# Fitting an antibody to a Halococcus DUF2795 protein

A lone valine sits in the largely polar tail of the target, a DUF2795 domain-containing protein from Halococcus. This tail and nearby helices form most of the site for an antibody Fv.

Target sequence: MQEVKLGRIAPVLAELEYPISREAVVDQLGETTVLLADGKVNFGDLIDEANEETFDSHDSLLLETMNLLPRHAVGEPYQSEGEG

Starting design: VH: DVQLQESGPSLVKPSQTLSLTCSVTGDSVTSDAWSWIRKFPGNRLEYMGYVASSGGAYYNPSLKSRISITRDTSKNQYYLDLNSVTTEDTATYYCANHQLTYWGQGTLVTVSA VL: DIVLTQSPATLSVTPGNSVSLSCRASQSVYIMLHWYQQKSHESPRLLIKYATQRESGIPSRFRGRGRGTRFRLSINSVETEDFGMYFCQQGLDPPYTFGGGTKLEIK

Folding the sequences together gives this model.
Amino acid sequence: MQEVKLGRIAPVLAELEYPISREAVVDQLGETTVLLADGKVNFGDLIDEANEETFDSHDSLLLETMNLLPRHAVGEPYQSEGEG
Amino acid sequence: DVQLQESGPSLVKPSQTLSLTCSVTGDSVTSDAWSWIRKFPGNRLEYMGYVASSGGAYYNPSLKSRISITRDTSKNQYYLDLNSVTTEDTATYYCANHQLTYWGQGTLVTVSA
Amino acid sequence: DIVLTQSPATLSVTPGNSVSLSCRASQSVYIMLHWYQQKSHESPRLLIKYATQRESGIPSRFRGRGRGTRFRLSINSVETEDFGMYFCQQGLDPPYTFGGGTKLEIK
């Protein structure tokens, strides 16, 4: 059970073995929380909305993940106090 | 059909604050994150930061002590304030949406004594 | 910050010929690499998103490829309207960064 900033989702998806079914993605990462600039989303719920039943590569899953996100998702949570 | 337009002064003196406005039409300023980008002489582009749909902001660490990005939902505008400018801040400033698919026309700001 | 290095800095070509532009990232950005065109006195125009996907309205002569740290933009049969600056941009980690650009000019 993990929380992952959106900007760090790519390495998390890279650890899966491809090709992978949508169901297997949900089984392995379905309780992962993705942190957005102004909220969060459950990764399993997000991927359940995908039209594809299998993902042939890391790139295809990553692209679908980005396409399923709300358009206001912007990576890491906002910063009100600067940290480099 | 989103359109963005920058406005503000074209000349700012060193040590002053550079203040720019982006007017957004065709979308609500609350329905996306909205960015500022600048292009220096010599074609170097720098991502400056954004204001999120929630109203929070992200700032490039290289600017963090000098930059503020805010919005006014009633005017459907968002703003850039850059404090303590020097001649090195001379650039063309662009507003853009989060995905950088819609850009304003850009406004050249010269910092000169 | 993730540094993007574009090469060549300038590329001279006769219309009708094909060219390929390079962008290298200082660390993997996976497919989070986008390509922009900027002509004189215009704003940047998104050409290719996510390394390979043409934005709506972009002619098929523009093709992107690559993943990880090495990316290319190809323009088959360059047209006179294609001359200008080309930038790559990484969208993986804020602050998002741009390459230094390749100027495509008439030979």
């Amino acid at each position: 059970m993990q929380e992952v900033k959106l900007g760090r989702i790519a390495p998390v998806l890279a650890e899966l073995e491809y090709p992978i079914s949508r169901e297997a993605v949900v089984d392995q990462l379905g309780e992962t929380t993705v942190l957005l600039a102004d909220g969060k989303v459950n990764f399993g719920d997000l991927i359940d909305e995908a039209n594809e039943e299998t993902f042939d590569s890391h790139d295809s899953l990553l692209l679908e993940t980005m396409n399923l996100l709300p358009r206001h998702a912007v990576g890491e949570p906002y910063q009100s106090e600067g940290e480099g | 059909d989103v359109q963005l337009q920058e406005s503000g002064p074209s000349l700012v003196k060193p040590s002053q604050t550079l203040s720019l406005t982006c007017s957004v039409t065709g979308d609500s300023v609350t329905s996306d994150a909205w960015s500022w980008i600048r292009k220096f002489p010599g074609n170097r582009l720098e991502y400056m930061g954004y204001v999120a749909s929630s109203g929070g902001a992200y700032y490039n660490p290289s600017l963090k002590s000098r930059i503020s990005i805010t919005r006014d939902t009633s005017k459907n505008q968002y703003y850039l304030d850059l404090n303590s400018v020097t001649t090195e801040d001379t650039a063309t400033y662009y507003c853009a949406n989060h995905q950088l698919t819609y850009w304003g026309q850009g406004t050249l700001v010269t910092v000169s004594a | 910050d993730i540094v993007l290095t574009q090469s060549p800095a300038t590329l001279s070509v006769t219309p009708g010929n094909s060219v390929s532009l390079s962008c290298r990232a200082s660390q993997s950005v996976y497919i989070m690499l986008h390509w922009y065109q900027q002509k004189s006195h215009e704003s940047p125009r998104l050409l290719i998103k996510y390394a390979t996907q043409r934005e709506s309205g972009i002619p098929s002569r523009f093709r992107g490829r690559g993943r990880g740290t090495r990316f290319r933009l190809s323009i088959n049969s360059v047209e006179t309207e294609d001359f200008g600056m080309y930038f790559c941009q990484q969208g993986l980690d804020p602050p998002y960064t741009f390459g230094g650009g390749t100027k495509l000019e008439i030979k």

Numbering runs sequentially along each chain. Every structure, gain and loss here is a computed estimate, not a measurement. Each mutant is built on the incumbent, the best design so far, and its mutations share one outcome.

## Mutant 1

Problem: Does heavy-chain Tyr50Thr + Gly56Arg + light-chain Leu92Ile hurt predicted binding?

Solution: Yes, badly. Heavy-chain Tyr50, in CDR-H2, rests against target Val74 and hydrogen-bonds to the target's Glu76 backbone; the other two positions only graze the target. Threonine may be too short for either job, but the mutant has no reliable pose to inspect.

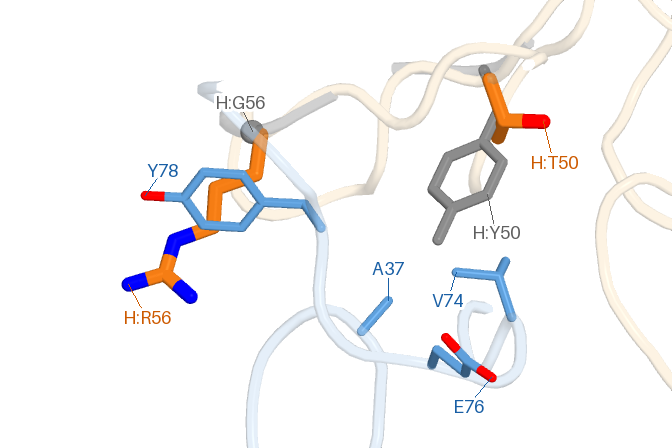
Heavy-chain Gly56Arg + Tyr50Thr on the incumbent's pose near target Val74 and Tyr78, with old side chains gray, new ones orange and target residues blue. Here and below, any dashes link polar atoms that lie close in one sampled model; the text counts only contacts that most of the models share.

## Mutant 2

Problem: In the model, does heavy-chain Tyr58Trp + light-chain Tyr30Arg + Leu92Ile tighten or loosen the complex?

Solution: It loosens it greatly, leaving the pose uncertain. In the incumbent, heavy-chain Tyr58 meets target Gln79, and light-chain Tyr30 covers target Ala10, Pro11 and His58. That patch may suit a ring better than charged arginine.

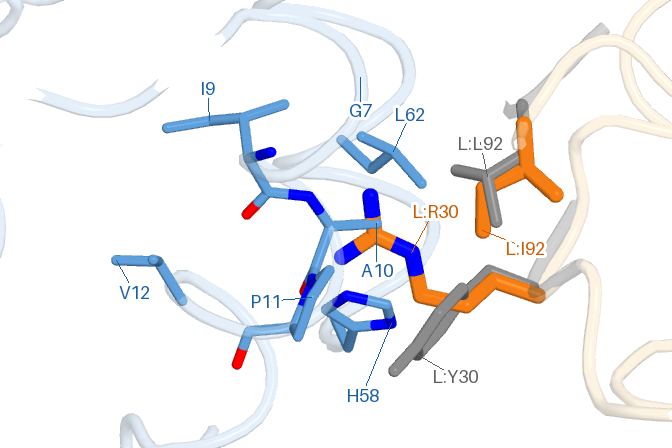
Light-chain Tyr30Arg + Leu92Ile on the incumbent's pose, near target Ala10, Pro11 and His58.

## Mutant 3

Problem: Is heavy-chain Ala57Thr + light-chain Gly91Asn + Tyr96Trp likely to hurt the modelled interaction?

Solution: Yes, it likely does. Light-chain Trp96 gains packing against target Val74, but the pose shifts. Heavy-chain 57 loses its backbone bond to target Gln79, and heavy-chain Asp27 its salt bridge to target Arg71, plausibly outweighing the gain.

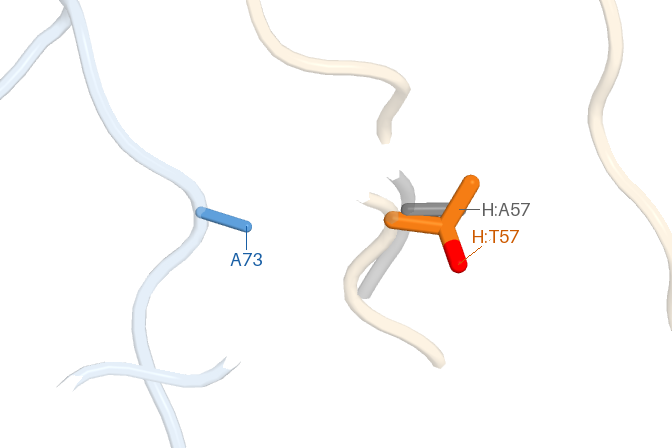
Heavy-chain Ala57Thr near target Ala73, with the old binder laid onto the new pose.

## Mutant 4

Problem: How does heavy-chain Asp27Gln + Gly56Ile + light-chain Tyr96Met look for predicted binding?

Solution: Very poor, with no dependable pose. Neutral glutamine cannot reproduce the salt bridge from heavy-chain Asp27, in CDR-H1, to target Arg71. Isoleucine may also strain CDR-H2 where it replaces a flexible glycine.

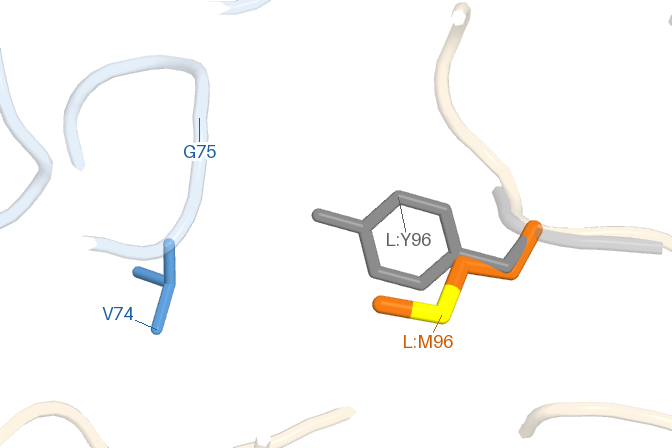
Light-chain Tyr96Met on the incumbent's pose, near target Val74 and Gly75.

## Mutant 5

Problem: How is predicted binding affected by heavy-chain Ser54Ile + light-chain Ile31Val + Gln53Ile?

Solution: Very negatively, and no clear pose emerges. Light-chain Ile31 lies along target helix residues Asp59, Leu62 and Leu63, which smaller valine may cover less well. Heavy-chain Ser54 contacts target Asp38, probably a poor neighbour for greasy isoleucine.

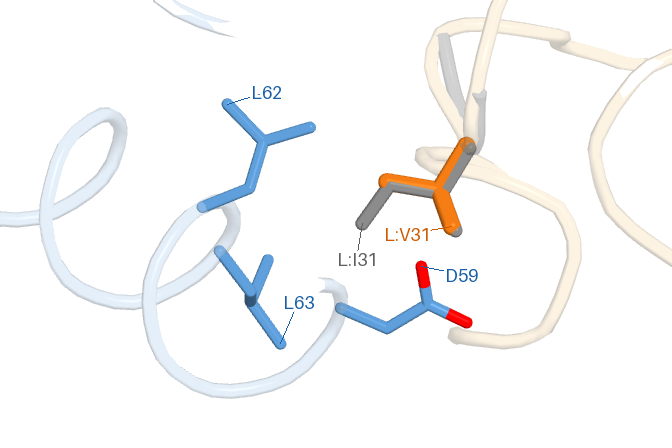
Light-chain Ile31Val on the incumbent's pose, near target Asp59, Leu62 and Leu63.

## Mutant 6

Problem: Does heavy-chain Gly56Ile + His98Ile + light-chain Tyr50Leu hurt computed binding?

Solution: Yes, severely. Two rings disappear: heavy-chain His98, in CDR-H3, against target Val74, and light-chain Tyr50, in CDR-L2, against target Leu63 and Met66. Flat faces may fit better than branched chains here, though the mutant's placement is unresolved.

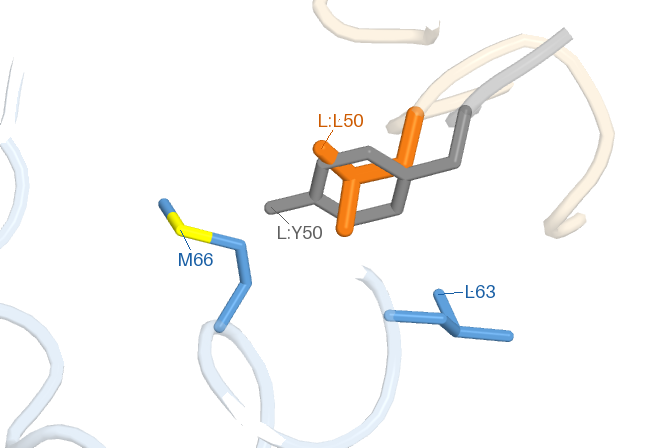
Light-chain Tyr50Leu with target Leu63 and Met66.

## Mutant 7

Problem: Does heavy-chain Tyr50Ser + His98Arg + light-chain Tyr30Gly tighten or loosen the modelled complex?

Solution: It loosens it sharply. Both heavy-chain rings touching target Val74 go, as does the light-chain ring over target Pro11. Losing so much packing could explain why no convincing pose remains.

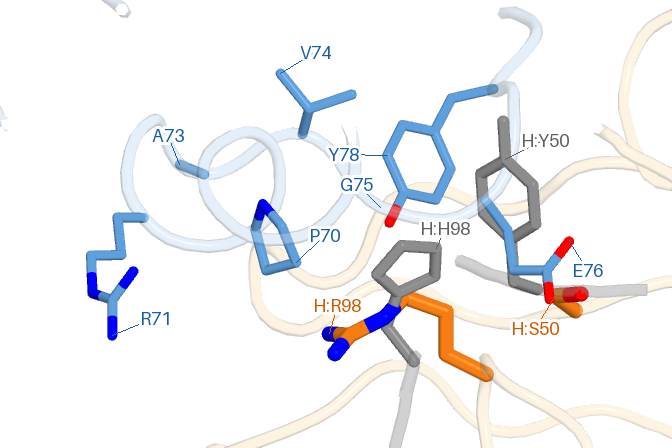
Heavy-chain His98Arg + Tyr50Ser with target Arg71, Val74 and Glu76.

## Mutant 8

Problem: Is heavy-chain Asp27Trp + light-chain Gln53Tyr + Leu92Asn expected to hurt the interaction?

Solution: Yes, greatly. Tryptophan removes the charge that pairs with target Arg71, while light-chain 53, beside target Leu63, grows bulkier. The lost salt bridge is a reasonable suspect, but there is no trustworthy pose to check.

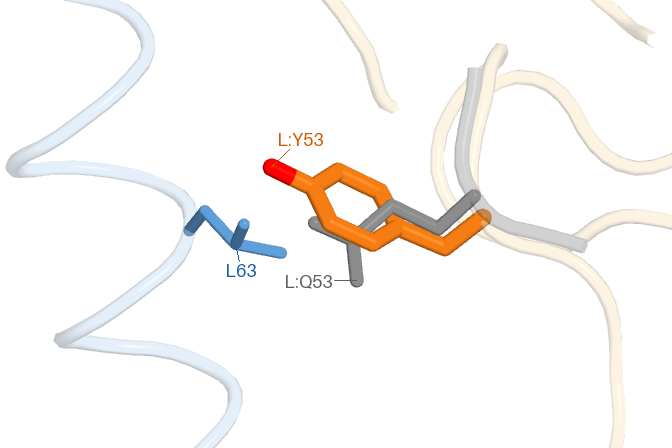
Light-chain Gln53Tyr with target Leu63.

## Mutant 9

Problem: How does heavy-chain His98Phe + light-chain Ile31His + Asp93Gln look for binding?

Solution: Poor; predicted binding deteriorates steeply and the pose is undetermined. Neutralizing light-chain Asp93 should ease repulsion from target Glu76. Any benefit is perhaps swamped by altered packing on target Val74, or by polar histidine facing the target's helical leucines.

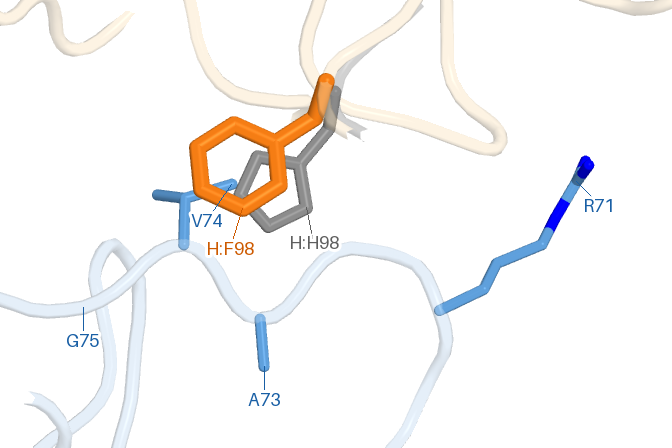
Heavy-chain His98Phe on the incumbent's pose, near target Arg71 and Val74.

## Mutant 10

Problem: How is predicted binding affected by heavy-chain Tyr50Leu + Ala57Tyr + light-chain Pro94Tyr?

Solution: Positively, so this mutant replaces the starting design as incumbent. Heavy-chain Leu50 gives up a hydrogen bond but still touches target Val74. Heavy-chain Tyr57 keeps the backbone bond to target Gln79 and adds packing against target Gln79 and Ser80. Light-chain Tyr94, in CDR-L3, reaches target Glu76 and Pro77, where proline has no steady contact. Broader coverage of the tail probably explains the gain.

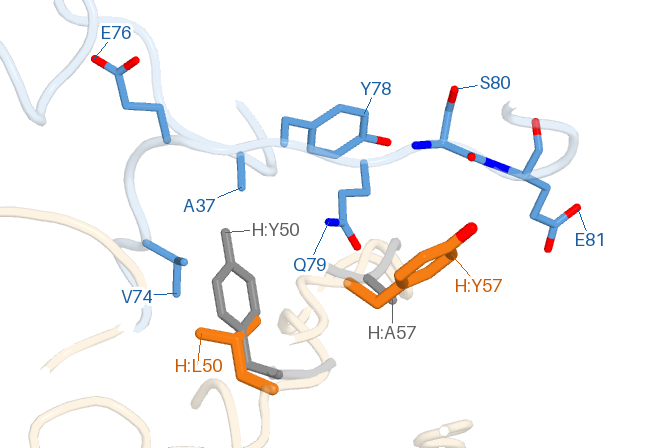
Heavy-chain Ala57Tyr + Tyr50Leu with target Val74, Gln79 and Ser80.

## Mutant 11

Problem: Does heavy-chain Ala52Gly + Ser54Asn + Gln99Arg hurt predicted binding?

Solution: No, it helps, and all three mutations carry forward. Heavy-chain Asn54 still touches target Asp38, adds contact with target Tyr78 and bonds backbone to backbone with target Glu83. Heavy-chain Arg99 hydrogen-bonds to the target's Pro70 backbone, whereas the shorter glutamine only skims target Arg71. Glycine may make room for target Tyr78, which now also meets heavy-chain Leu50.

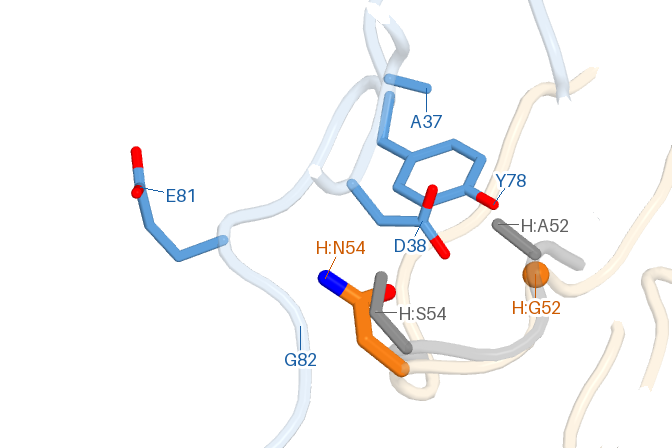
Heavy-chain Ser54Asn + Ala52Gly with target Asp38 and Tyr78.

## Mutant 12

Problem: In the model, does heavy-chain Ser31Arg + light-chain Gly91Val + Tyr96Trp tighten or loosen the complex?

Solution: It tightens it, giving a new incumbent. Direct contacts do not explain why: heavy-chain 31 still only brushes target Arg71 and His72, and neither light-chain position steadily touches the target. The effect may be indirect, since heavy-chain Asp32 gains a salt bridge to target Arg71, and light-chain Met32 and Tyr94 pick up target Leu62 and Gly75, respectively.

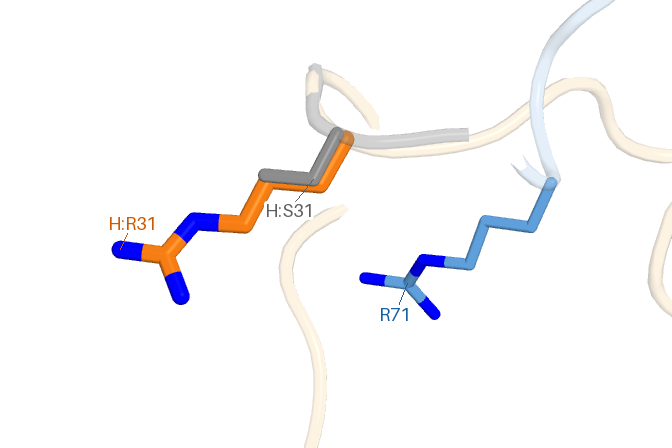
Heavy-chain Ser31Arg with target Arg71.

## Mutant 13

Problem: Is heavy-chain Tyr58Arg + light-chain Tyr30Gly + Ile31Thr likely to hurt the modelled interaction?

Solution: Yes, severely, and no credible pose survives. The heavy chain loses a ring lying against target Glu76 and Gln79, while CDR-L1 loses nonpolar bulk facing the target's helices. Both halves of the interface probably suffer.

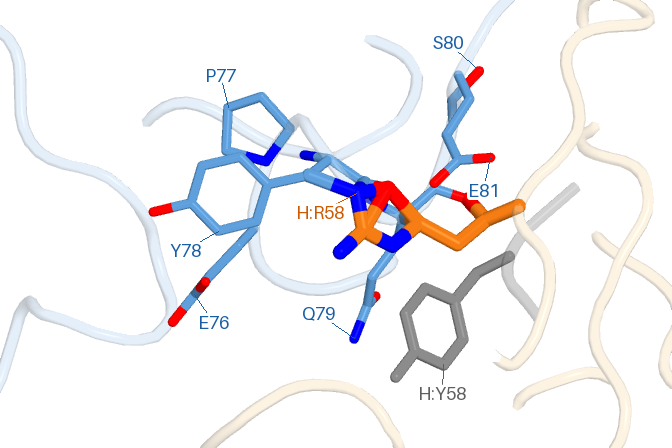
Heavy-chain Tyr58Arg with target Glu76, Pro77 and Gln79.

## Mutant 14

Problem: How does heavy-chain Gly52Lys + Gly56Glu + light-chain Tyr94Phe look for computed binding?

Solution: Very poor. Heavy-chain Lys52 reaches target Ala37, but heavy-chain Leu50 loses target Tyr78 and heavy-chain Asp32 loses target Arg71. Light-chain Phe94 touches target Pro77 instead of target Val74 through Glu76. Charged side chains replacing glycines may crowd the tail.

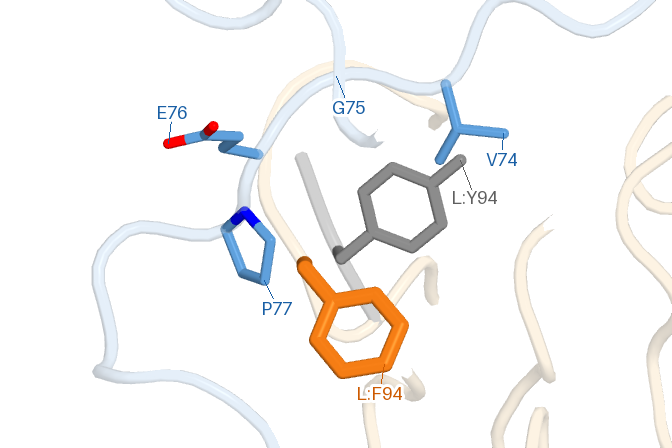
Light-chain Tyr94Phe with target Val74 through Pro77.

## Mutant 15

Problem: How is predicted binding affected by heavy-chain Leu50Tyr + Tyr57Ala + light-chain Tyr30Asp?

Solution: Very negatively. Heavy-chain Tyr50 regains its hydrogen bond, but heavy-chain Ala57 retains only backbone bonds. Light-chain Asp30 hydrogen-bonds to target His58, yet loses target Pro11 and approaches negatively charged target Asp59. Extra hydrogen bonds apparently cannot offset repulsion and lost packing.

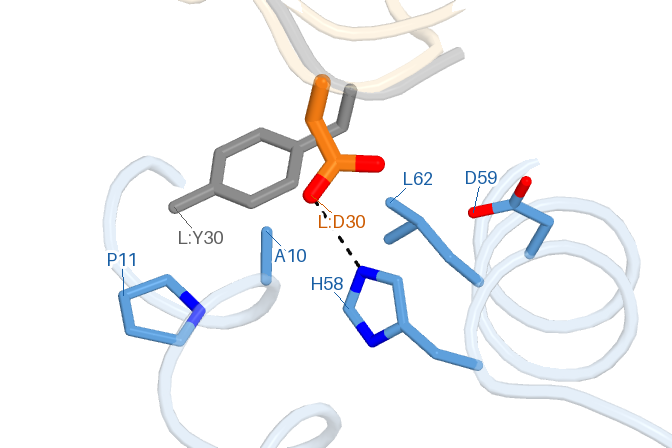
Light-chain Tyr30Asp with target Pro11, His58 and Asp59.

## Mutant 16

Problem: Does heavy-chain Arg31Tyr + Tyr59Ile + light-chain Met32Val hurt predicted binding?

Solution: Yes, badly. Heavy-chain Tyr31 adds a backbone bond to target Arg71, and heavy-chain Ile59 keeps one to target Gln79. The likelier culprit is light-chain 32, where long, flexible methionine nestles against target Leu62 and Met66 but valine scarcely reaches the leucine.

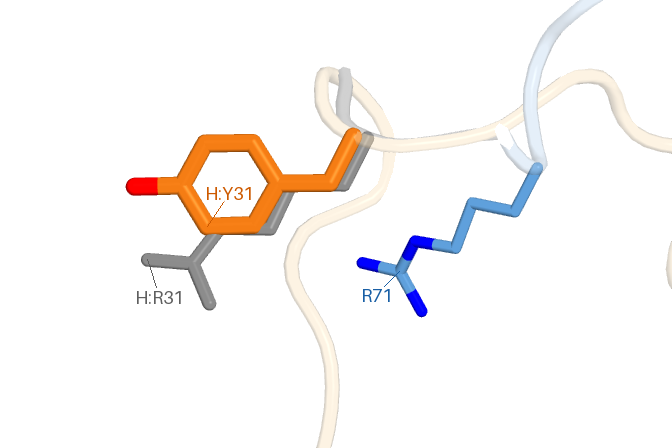
Heavy-chain Arg31Tyr with target Arg71.

## Mutant 17

Problem: Does heavy-chain Leu50Val + Asn54Ser + Tyr59Phe tighten or loosen the modelled complex?

Solution: It loosens it. Heavy-chain Val50 loses target Tyr78 and hardly reaches target Val74. Heavy-chain Ser54 trades target Tyr78 and Glu83 for target Asp38, and heavy-chain Phe59 loses the backbone bond to target Gln79. Shorter side chains seem to support the tail less well.

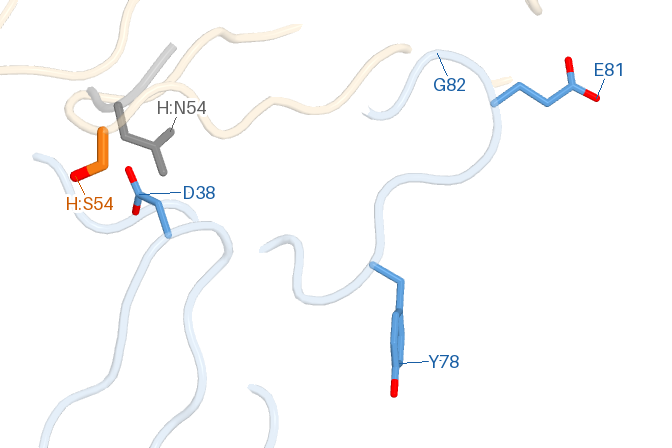
Heavy-chain Asn54Ser with target Asp38 and Tyr78.

## Mutant 18

Problem: Is heavy-chain Tyr59Ile + light-chain Tyr50Gln + Tyr94Ile expected to hurt the interaction?

Solution: Yes, greatly, and the pose changes. Heavy-chain Ile59 loses target Gln79, light-chain Gln50 loses target Met66, and light-chain Ile94 leaves the tail for target Leu6 and Ala37. The tyrosines may together help set the binder's orientation.

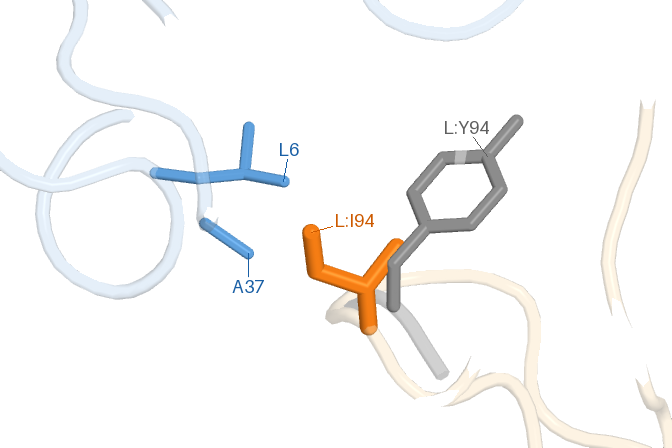
Light-chain Tyr94Ile near target Leu6 and Ala37, with the old binder laid onto the new pose.

## What this target wants

Mutant 12 is the best overall, with predicted binding far better than the starting design's and a confidently modelled interface. It combines the mutations of mutants 10, 11 and 12.

Final design: VH: DVQLQESGPSLVKPSQTLSLTCSVTGDSVTRDAWSWIRKFPGNRLEYMGLVGSNGGYYYNPSLKSRISITRDTSKNQYYLDLNSVTTEDTATYYCANHRLTYWGQGTLVTVSA VL: DIVLTQSPATLSVTPGNSVSLSCRASQSVYIMLHWYQQKSHESPRLLIKYATQRESGIPSRFRGRGRGTRFRLSINSVETEDFGMYFCQQVLDYPWTFGGGTKLEIK

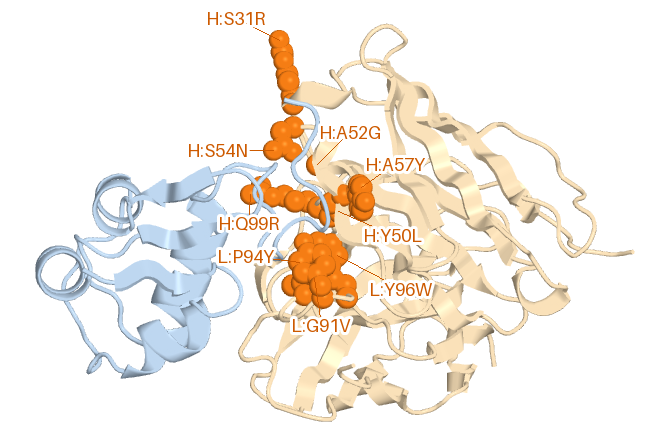
The final complex, target pale blue and binder pale orange, with side chains that differ from the start as orange spheres.

Along the target's tail, the predictions favor broad packing plus backbone hydrogen bonds. Heavy-chain Leu50 spans target Val74 and Tyr78, while heavy-chain His98 and light-chain Tyr94 also flank that valine. Tyrosines at heavy-chain 57 to 59 engage target Gln79, and heavy-chain Asn54 reaches target Tyr78 and Glu83.

Against the target's helices, they favor rings at light-chain 30 and 50 and sizeable nonpolar side chains at light-chain 31 and 32. Opposite charges complete the fit: heavy-chain Asp27 and Asp32 pair with target Arg71, heavy-chain Arg71 with target Glu83, and light-chain Arg67 with target Asp59.

Because the mutations come in groups, each preference is an inference. With that caution, the predictions disfavor shrinking the helix-facing residues, placing an acid near target Asp59, neutralizing heavy-chain Asp27, enlarging heavy-chain Gly56, replacing heavy-chain His98, or going smaller than leucine at heavy-chain 50.